Biochemist: The target is a transcriptional regulator with an XRE-family HTH domain, from Hyphomicrobiales.

Its sequence is: MLQANQIRAARALLNWSQSELVEKTGLSLTTVRRMEDEKIGPERSSAGNVATVTKVLEEAGILFLEAGHAIEGGPGVRMVK

The starting antibody Fv, numbered sequentially along its heavy chain (HC) and light chain (LC), is: VH: EVQLQESGPSLVKPSQTLSLTCSVTGDSVTNDEWSWIRKFPGNKLEYMGYISVTGRTYYHPSLKSRISITRDTSKNQYYLQLNSVTTEDTATYYCASEDGDVWGAGTTVTVSS VL: DIVLTQSPATLSVTPGDSVSLSCRASQSIGWGLHWYQQKSHESPRLLIKYADISASGIPSRFSGSGSGTDFTLSINSVETEDFGMYFCQQDFTKPNTFGGGTKLEIK

Folding the sequences together gives this model.
Amino acid sequence: MLQANQIRAARALLNWSQSELVEKTGLSLTTVRRMEDEKIGPERSSAGNVATVTKVLEEAGILFLEAGHAIEGGPGVRMVK
Amino acid sequence: EVQLQESGPSLVKPSQTLSLTCSVTGDSVTNDEWSWIRKFPGNKLEYMGYISVTGRTYYHPSLKSRISITRDTSKNQYYLQLNSVTTEDTATYYCASEDGDVWGAGTTVTVSS
Amino acid sequence: DIVLTQSPATLSVTPGDSVSLSCRASQSIGWGLHWYQQKSHESPRLLIKYADISASGIPSRFSGSGSGTDFTLSINSVETEDFGMYFCQQDFTKPNTFGGGTKLEIK
Repeated sequence: MLQANQIRAARALLNWSQSELVEKTGLSLTTVRRMEDEKIGPERSSAGNVATVTKVLEEAGILFLEAGHAIEGGPGVRMVK
Repeated sequence: EVQLQESGPSLVKPSQTLSLTCSVTGDSVTNDEWSWIRKFPGNKLEYMGYISVTGRTYYHPSLKSRISITRDTSKNQYYLQLNSVTTEDTATYYCASEDGDVWGAGTTVTVSS
Repeated sequence: DIVLTQSPATLSVTPGDSVSLSCRASQSIGWGLHWYQQKSHESPRLLIKYADISASGIPSRFSGSGSGTDFTLSINSVETEDFGMYFCQQDFTKPNTFGGGTKLEIK
């Protein structure tokens, strides 16, 4: 259930540009832009591409959270709902 | 606004190399991904490949042995090179952004003796 | 390679008519289907991206629907400027492929 705003927030926490995500994932800039686009999102990308982005961000230290779940970690941000 | 313009020869002999230039204005060639697409007589479109922001390329498998896409950041251009052309390579060639938002006007290339 | 089959090959209509153009993929491509218009002597113009999202500046009379293998471009109240070729294109599975096109022409 990875969401477009979670990908953008993960990049911001890492201080990465979209080009850096492109470099780390090997995906195209178009693919990254579409995953981060609020109207398109990762749900319209292939499962393999979403998994690649997720893996790269997690290996860089990002902990993705589902709504309402709490896990110990460093400083982060979360939407109220 | 971003604009794309193809340039190059309109006639190439069989077995020679087709070389085309796409000039990019309104943005840096390094800020987006750029593709080449061609339209054959009979309105058949073929995606040829692209060059990424990092300089990596992807080529259509049927062309991989004879295609090259490169760029020159100082001239703000990217290029198509297609080796060993035959009459089957006669087409209108377009440069375009990979997301399809911006296209050049197209240039018609005829491969003939 | 994913084959995209467009139908009909030609639609003859009067301005003001509403029409639907079909694109069928040889296997599922999710929502990775895009629609282009190409008028005579012009380059292609992106109309609809990801099956149902309008590209920037596209008139609201153009809309898209479908997912998986069956996709439709709808034009409500065709205008004289809409006549030309319409292509679908997929980029879900490499290599990217185009459909054969539908010609929209005046009756």

Structural biologist: The structures and binding outcomes here are all predictions, with no experimental measurements behind them.

Biochemist: What happens with HC R56→S? The arginine hydrogen-bonds to the backbone of target V22.

Structural biologist: Predicted binding is about the same, so the starting design remains the baseline. Serine makes no steady target contact, and HC T54 loses touch with target E23, suggesting that neither interaction contributes much.

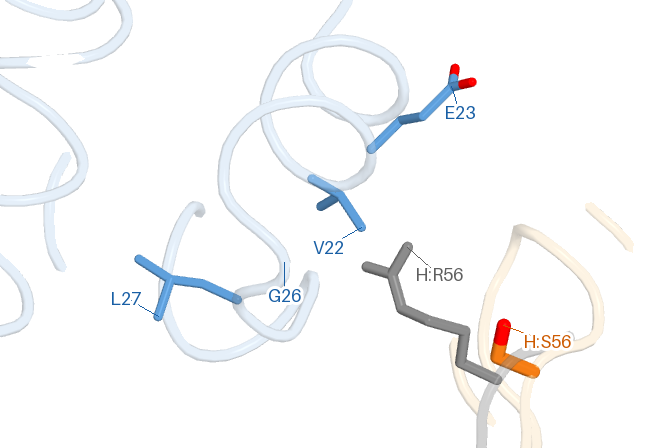
HC R56→S near target V22, E23 and G26, with the old side chain gray, the new one orange and target residues blue. The close-ups each come from a single predicted structure, whose polar contacts are dashed; some don't hold up in repeat predictions, and the text doesn't count them.

Biochemist: LC Y50 lies against target R34, I40 and R44, with a backbone hydrogen bond to R44. What about LC Y50→R?

Structural biologist: That variant is expected to be a weaker binder, and it has no reliable placement on the target. A positive side chain beside two target arginines probably meets repulsion.

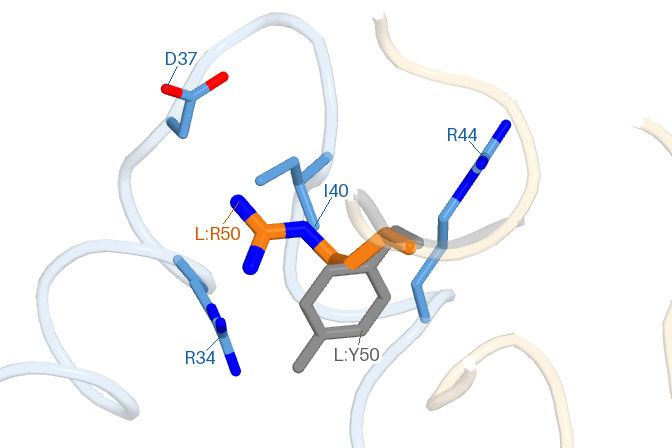
LC Y50→R, overlaid on the baseline pose, with target R34, I40 and R44.

Biochemist: And LC F92→P, where the phenylalanine rests against target S46?

Structural biologist: A weaker binder is expected, with a pose too uncertain to read contacts from. Proline removes the aromatic ring and restricts the backbone, so it may distort CDR-L3, where neighboring LC D91 forms a salt bridge with target R34.

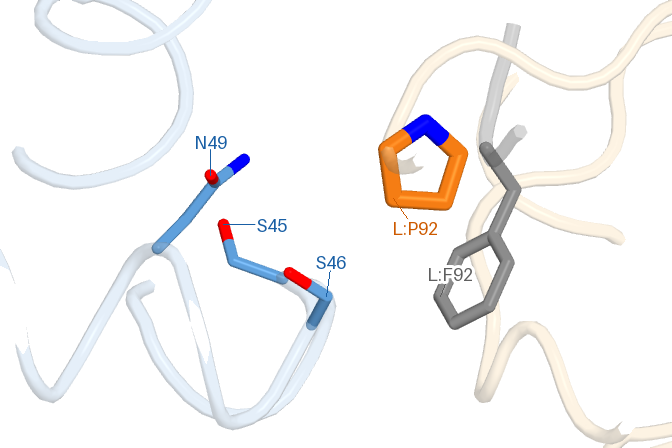
LC F92→P beside target S45, S46 and N49.

Biochemist: HC D99, in CDR-H3, only grazes target T30 and R34. How does HC D99→V fare?

Structural biologist: It is expected to bind more weakly, and no dependable pose emerges. Despite its sparse contacts, the aspartate may help shape the loop or supply a well-placed negative charge near target R34.

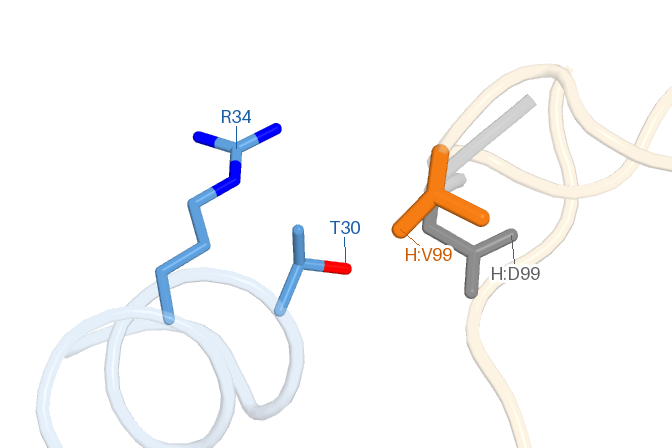
HC D99→V near target T30 and R34.

Biochemist: Suppose that position takes HC D99→E, together with LC D52→E, whose aspartate forms a salt bridge with target R44.

Structural biologist: The pair is expected to give a weaker binder, and its position on the target is unresolved. Both swaps preserve charge while lengthening the side chain, so geometry seems to matter, though either could be responsible.

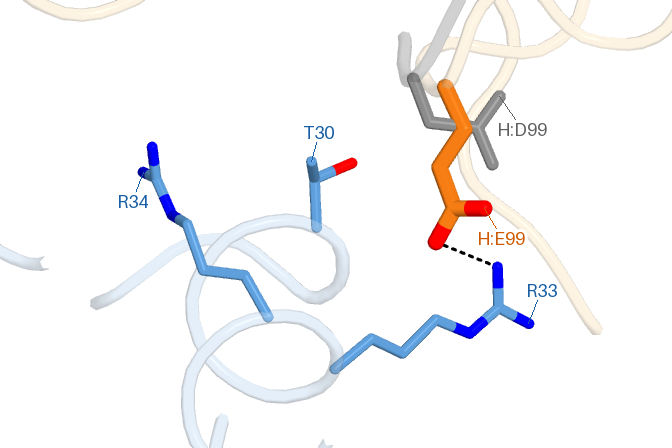
HC D99→E with target T30, R33 and R34.

Biochemist: What about HC D32→N with HC V53→N? The aspartate in CDR-H1 forms a salt bridge with target R33, and the valine in CDR-H2 touches target V22 and L29.

Structural biologist: This variant is expected to be a stronger binder, and both swaps enter the baseline. HC N32 hydrogen-bonds to target R33, while HC N53 stays against target L29 and adds a hydrogen bond to S19. Elsewhere, LC Y50 gains a hydrogen bond to target R34, LC K49 meets target I40, and LC I53 meets target R44, while HC T54, HC R56 and LC F92 lose their earlier contacts. Giving the target's serine a polar partner may help, but this pair cannot separate the two swaps.

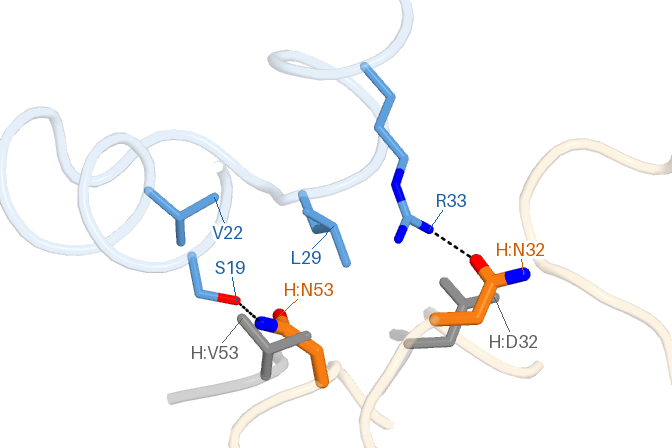
HC V53→N and HC D32→N with target S19, V22, L29 and R33.

Biochemist: On that baseline, HC E98 just brushes target T30. What does HC E98→D do?

Structural biologist: It is expected to weaken binding. The shorter aspartate still brushes target T30, and LC I53 loses contact with target R44. Those small differences do not clearly explain the result.

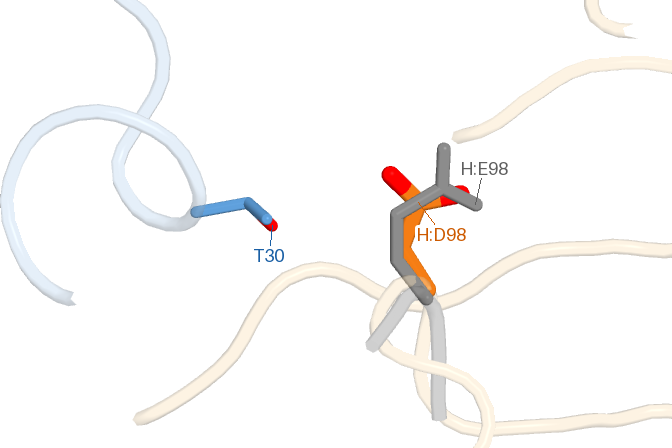
HC E98→D beside target T30.

Biochemist: And LC D91→S, at the aspartate that forms a salt bridge with target R34?

Structural biologist: The expectation is a far weaker binder, with no trustworthy pose. Serine is shorter and uncharged, so the likely cause is the loss of an important charge pair with that arginine.

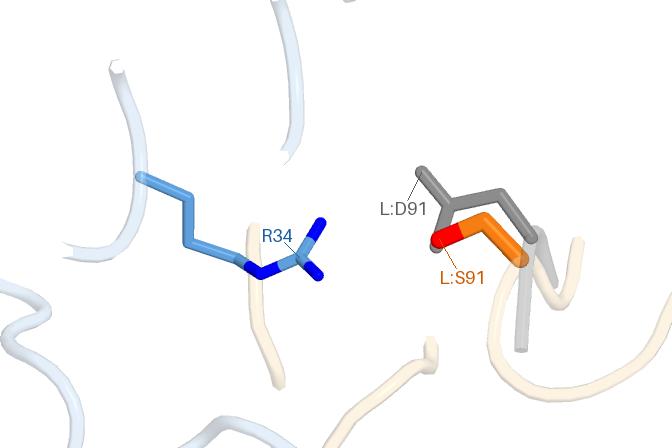
LC D91→S beside target R34.

Biochemist: How about HC N31→S with HC N53→V? The first asparagine has a backbone hydrogen bond to target R33; the second bonds to target S19 and touches L29.

Structural biologist: Together they are expected to make a weaker binder. HC S31 only skims target L29 and R33, and HC V53 keeps the leucine contact without bonding to target S19. HC N32 also loses its bond to target R33 and LC K49 leaves target I40, although LC F92 regains target S46. The missing hydrogen bonds plausibly account for the decline, but neither swap can be singled out.

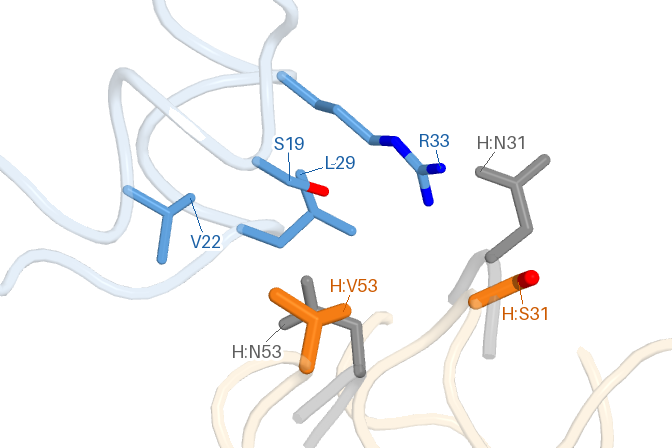
HC N53→V and HC N31→S with target S19, V22, L29 and R33.

Biochemist: LC Y50 now hydrogen-bonds to target R34, lies against R34 and I40, and keeps its backbone bond to R44. What comes of LC Y50→E?

Structural biologist: A stronger binder is expected, and this becomes the baseline. Glutamate forms a salt bridge with target R34 while preserving the I40 contact and the backbone bond to R44. LC H34 also gains a hydrogen bond to target R34. LC K49 and LC I53 lose their contacts with target I40 and R44, respectively, but matching the positive patch with an acid apparently outweighs that. It also fits the earlier result with arginine here.

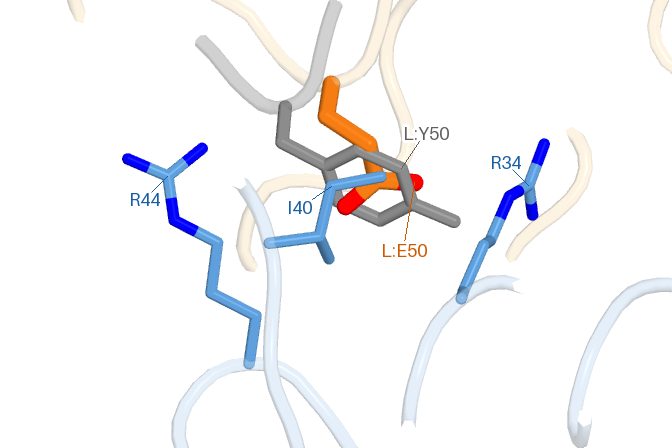
LC Y50→E among target R34, I40 and R44.

Biochemist: What about HC N32→R, replacing the asparagine that hydrogen-bonds to target R33?

Structural biologist: That is expected to be a weaker binder. The arginine makes only glancing contact with target L29, and HC N31 loses its backbone bond to target R33, though HC E98 gains a hydrogen bond to target T30. Bulk and like charge probably push the target's arginine away from this loop.

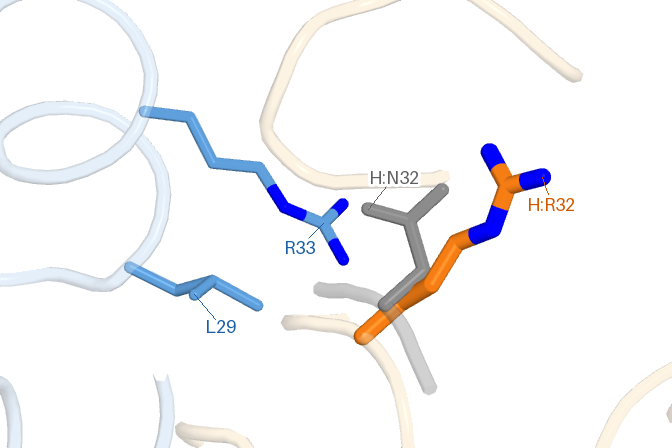
HC N32→R near target L29 and R33.

Biochemist: HC E33 touches target S28 and L29, and hydrogen-bonds to the backbone of L29 and T30 and to the T30 side chain. How does HC E33→D turn out?

Structural biologist: It is expected to bind more strongly and is carried into the baseline. Aspartate keeps those hydrogen bonds and the contact with target L29, giving up only S28. A carboxylate suits the exposed backbone amides at the start of a helix, and the shorter side chain may hold it there with less strain. No new contact explains the gain.

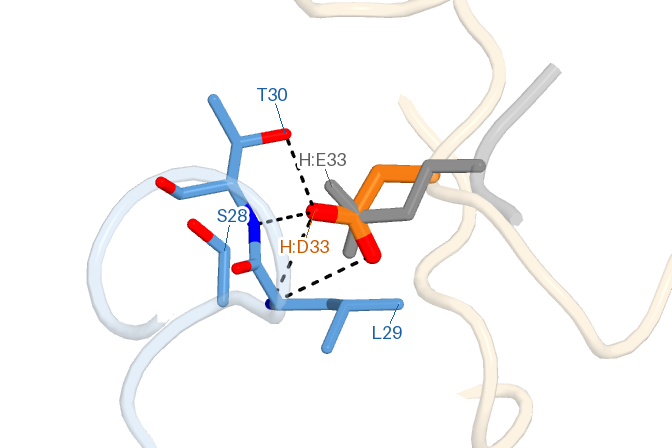
HC E33→D with target S28, L29 and T30.

Biochemist: What if tyrosine returns, with LC E50→Y? The glutamate has its salt bridge to target R34, its I40 contact and its backbone bond to R44.

Structural biologist: The reversal is expected to yield a weaker binder. Tyrosine hydrogen-bonds to target R34, rests against all three residues and keeps the backbone bond, while LC K49 regains target I40. Broader packing seems to be worth less here than a complementary charge.

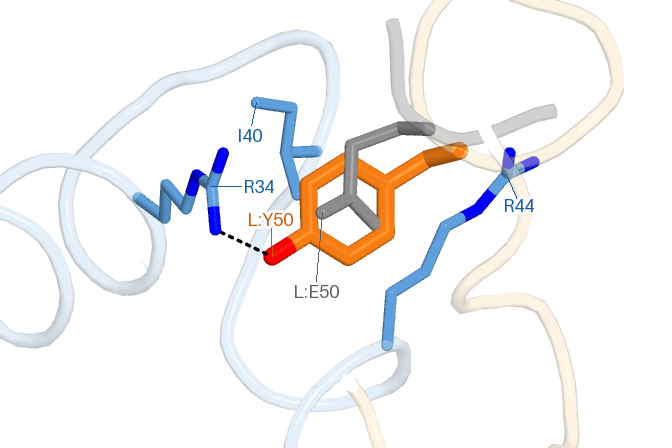
LC E50→Y among target R34, I40 and R44.

Biochemist: And HC D33→I, where the aspartate hydrogen-bonds to target L29 and T30?

Structural biologist: This variant is expected to be a much weaker binder, and it cannot be placed with confidence. Isoleucine's side chain accepts no hydrogen bonds, so it probably leaves unsatisfied the polar groups that either acid can engage.

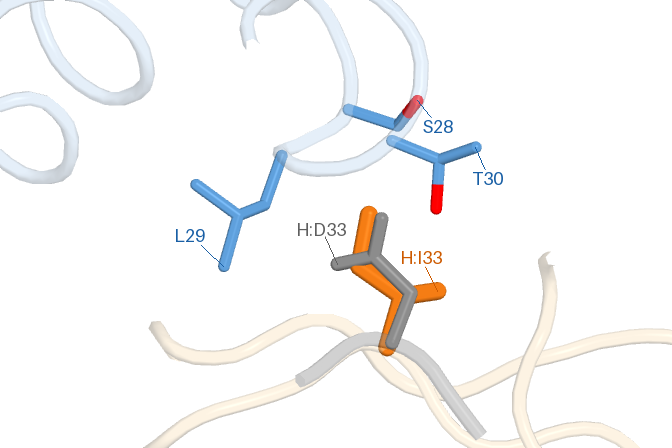
HC D33→I, overlaid on the baseline pose, with target S28, L29 and T30.

Biochemist: Consider HC R56→K with LC D52→G. The arginine now touches target G26, and the aspartate has its salt bridge with target R44.

Structural biologist: Binding is expected to be weaker. The lysine finds no lasting contact, and the glycine hardly reaches target R44. Since serine at HC position 56 makes little difference in the starting design, the lost salt bridge is the likelier cause, although it is not tested alone.

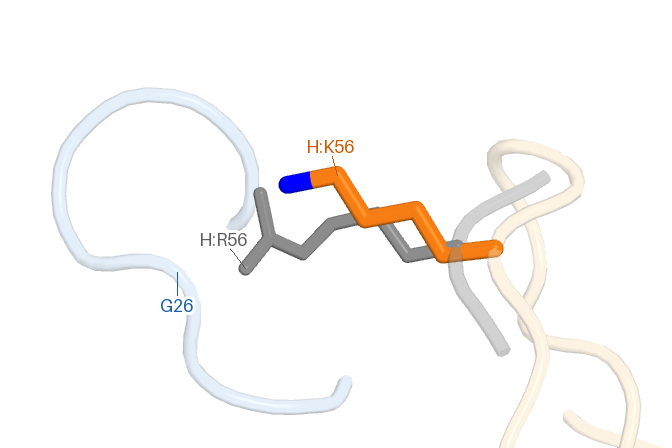
HC R56→K near target G26.

Biochemist: HC N32 still hydrogen-bonds to target R33. What does HC N32→D give?

Structural biologist: An essentially unchanged binder is expected, so the baseline keeps asparagine. Aspartate restores the salt bridge with target R33, but a neutral hydrogen bond seems to serve equally well. That hints that HC V53→N drives the earlier paired gain, though the surrounding design now differs.

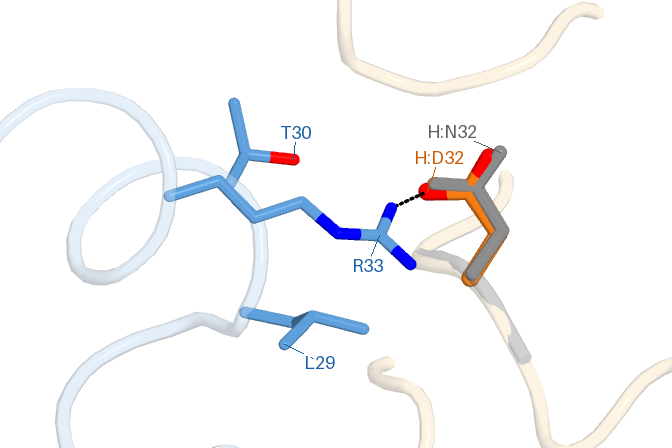
HC N32→D with target L29, T30 and R33.

Biochemist: And HC N32→R combined with HC E98→Y? The asparagine bonds to target R33, and the glutamate now sits against target T30.

Structural biologist: That combination is expected to be a far weaker binder. HC R32 scarcely meets target L29 and makes no bond to R33, while HC Y98 still sits against target T30. The arginine alone causes a smaller decline on an earlier baseline, so replacing an acid near this positive surface may add to the cost.

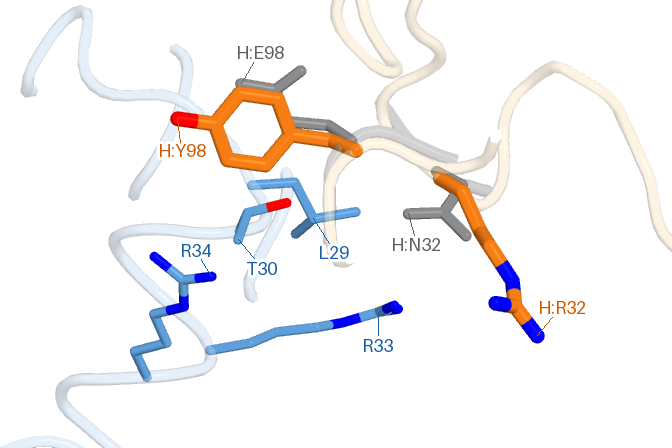
HC E98→Y and HC N32→R with target L29, T30, R33 and R34.

Biochemist: Which design comes out best overall?

Structural biologist: The one carrying HC D32→N, HC E33→D, HC V53→N and LC Y50→E. It is expected to be a far stronger binder than the starting design, and its interface is predicted with confidence.

Its sequence is: VH: EVQLQESGPSLVKPSQTLSLTCSVTGDSVTNNDWSWIRKFPGNKLEYMGYISNTGRTYYHPSLKSRISITRDTSKNQYYLQLNSVTTEDTATYYCASEDGDVWGAGTTVTVSS VL: DIVLTQSPATLSVTPGDSVSLSCRASQSIGWGLHWYQQKSHESPRLLIKEADISASGIPSRFSGSGSGTDFTLSINSVETEDFGMYFCQQDFTKPNTFGGGTKLEIK

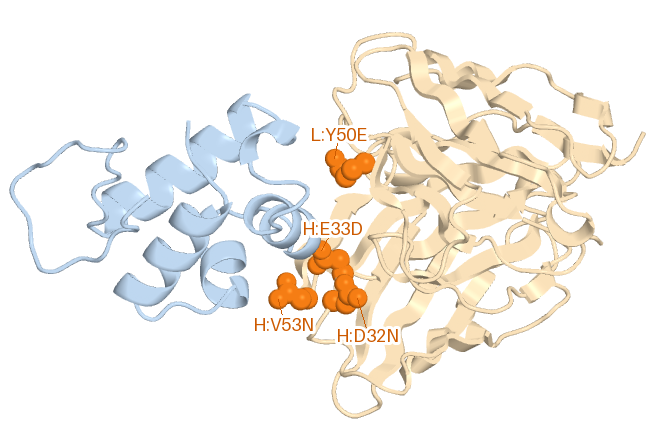
The whole final complex, with the target pale blue, the binder pale orange and the side chains that differ from the start as orange spheres.

Biochemist: So what does this target want from a binder?

Structural biologist: The predictions favor well-placed acids facing the target's arginines: LC E50 and LC D91 for target R34, and probably LC D52 for target R44. They also favor an acid at HC position 33, aspartate over glutamate, to hydrogen-bond with target L29 and T30. Target R33 accepts either asparagine or aspartate at HC position 32, alongside the backbone bond from HC N31. Asparagine appears to suit HC position 53, where it reaches both target S19 and L29. Around these polar contacts, LC W31, LC I53 and LC F92 lie against target R44, K39 and S46, respectively, while HC position 56 looks tolerant.

The predictions disfavor arginine at LC position 50 or HC position 32, a hydrophobic replacement for HC D33, loss of the acid at LC D91, and proline at LC position 92. They also favor leaving HC E98 and HC D99 alone despite their modest contacts. Keeping a negative charge is not always enough, because the preferred side-chain length depends on the position.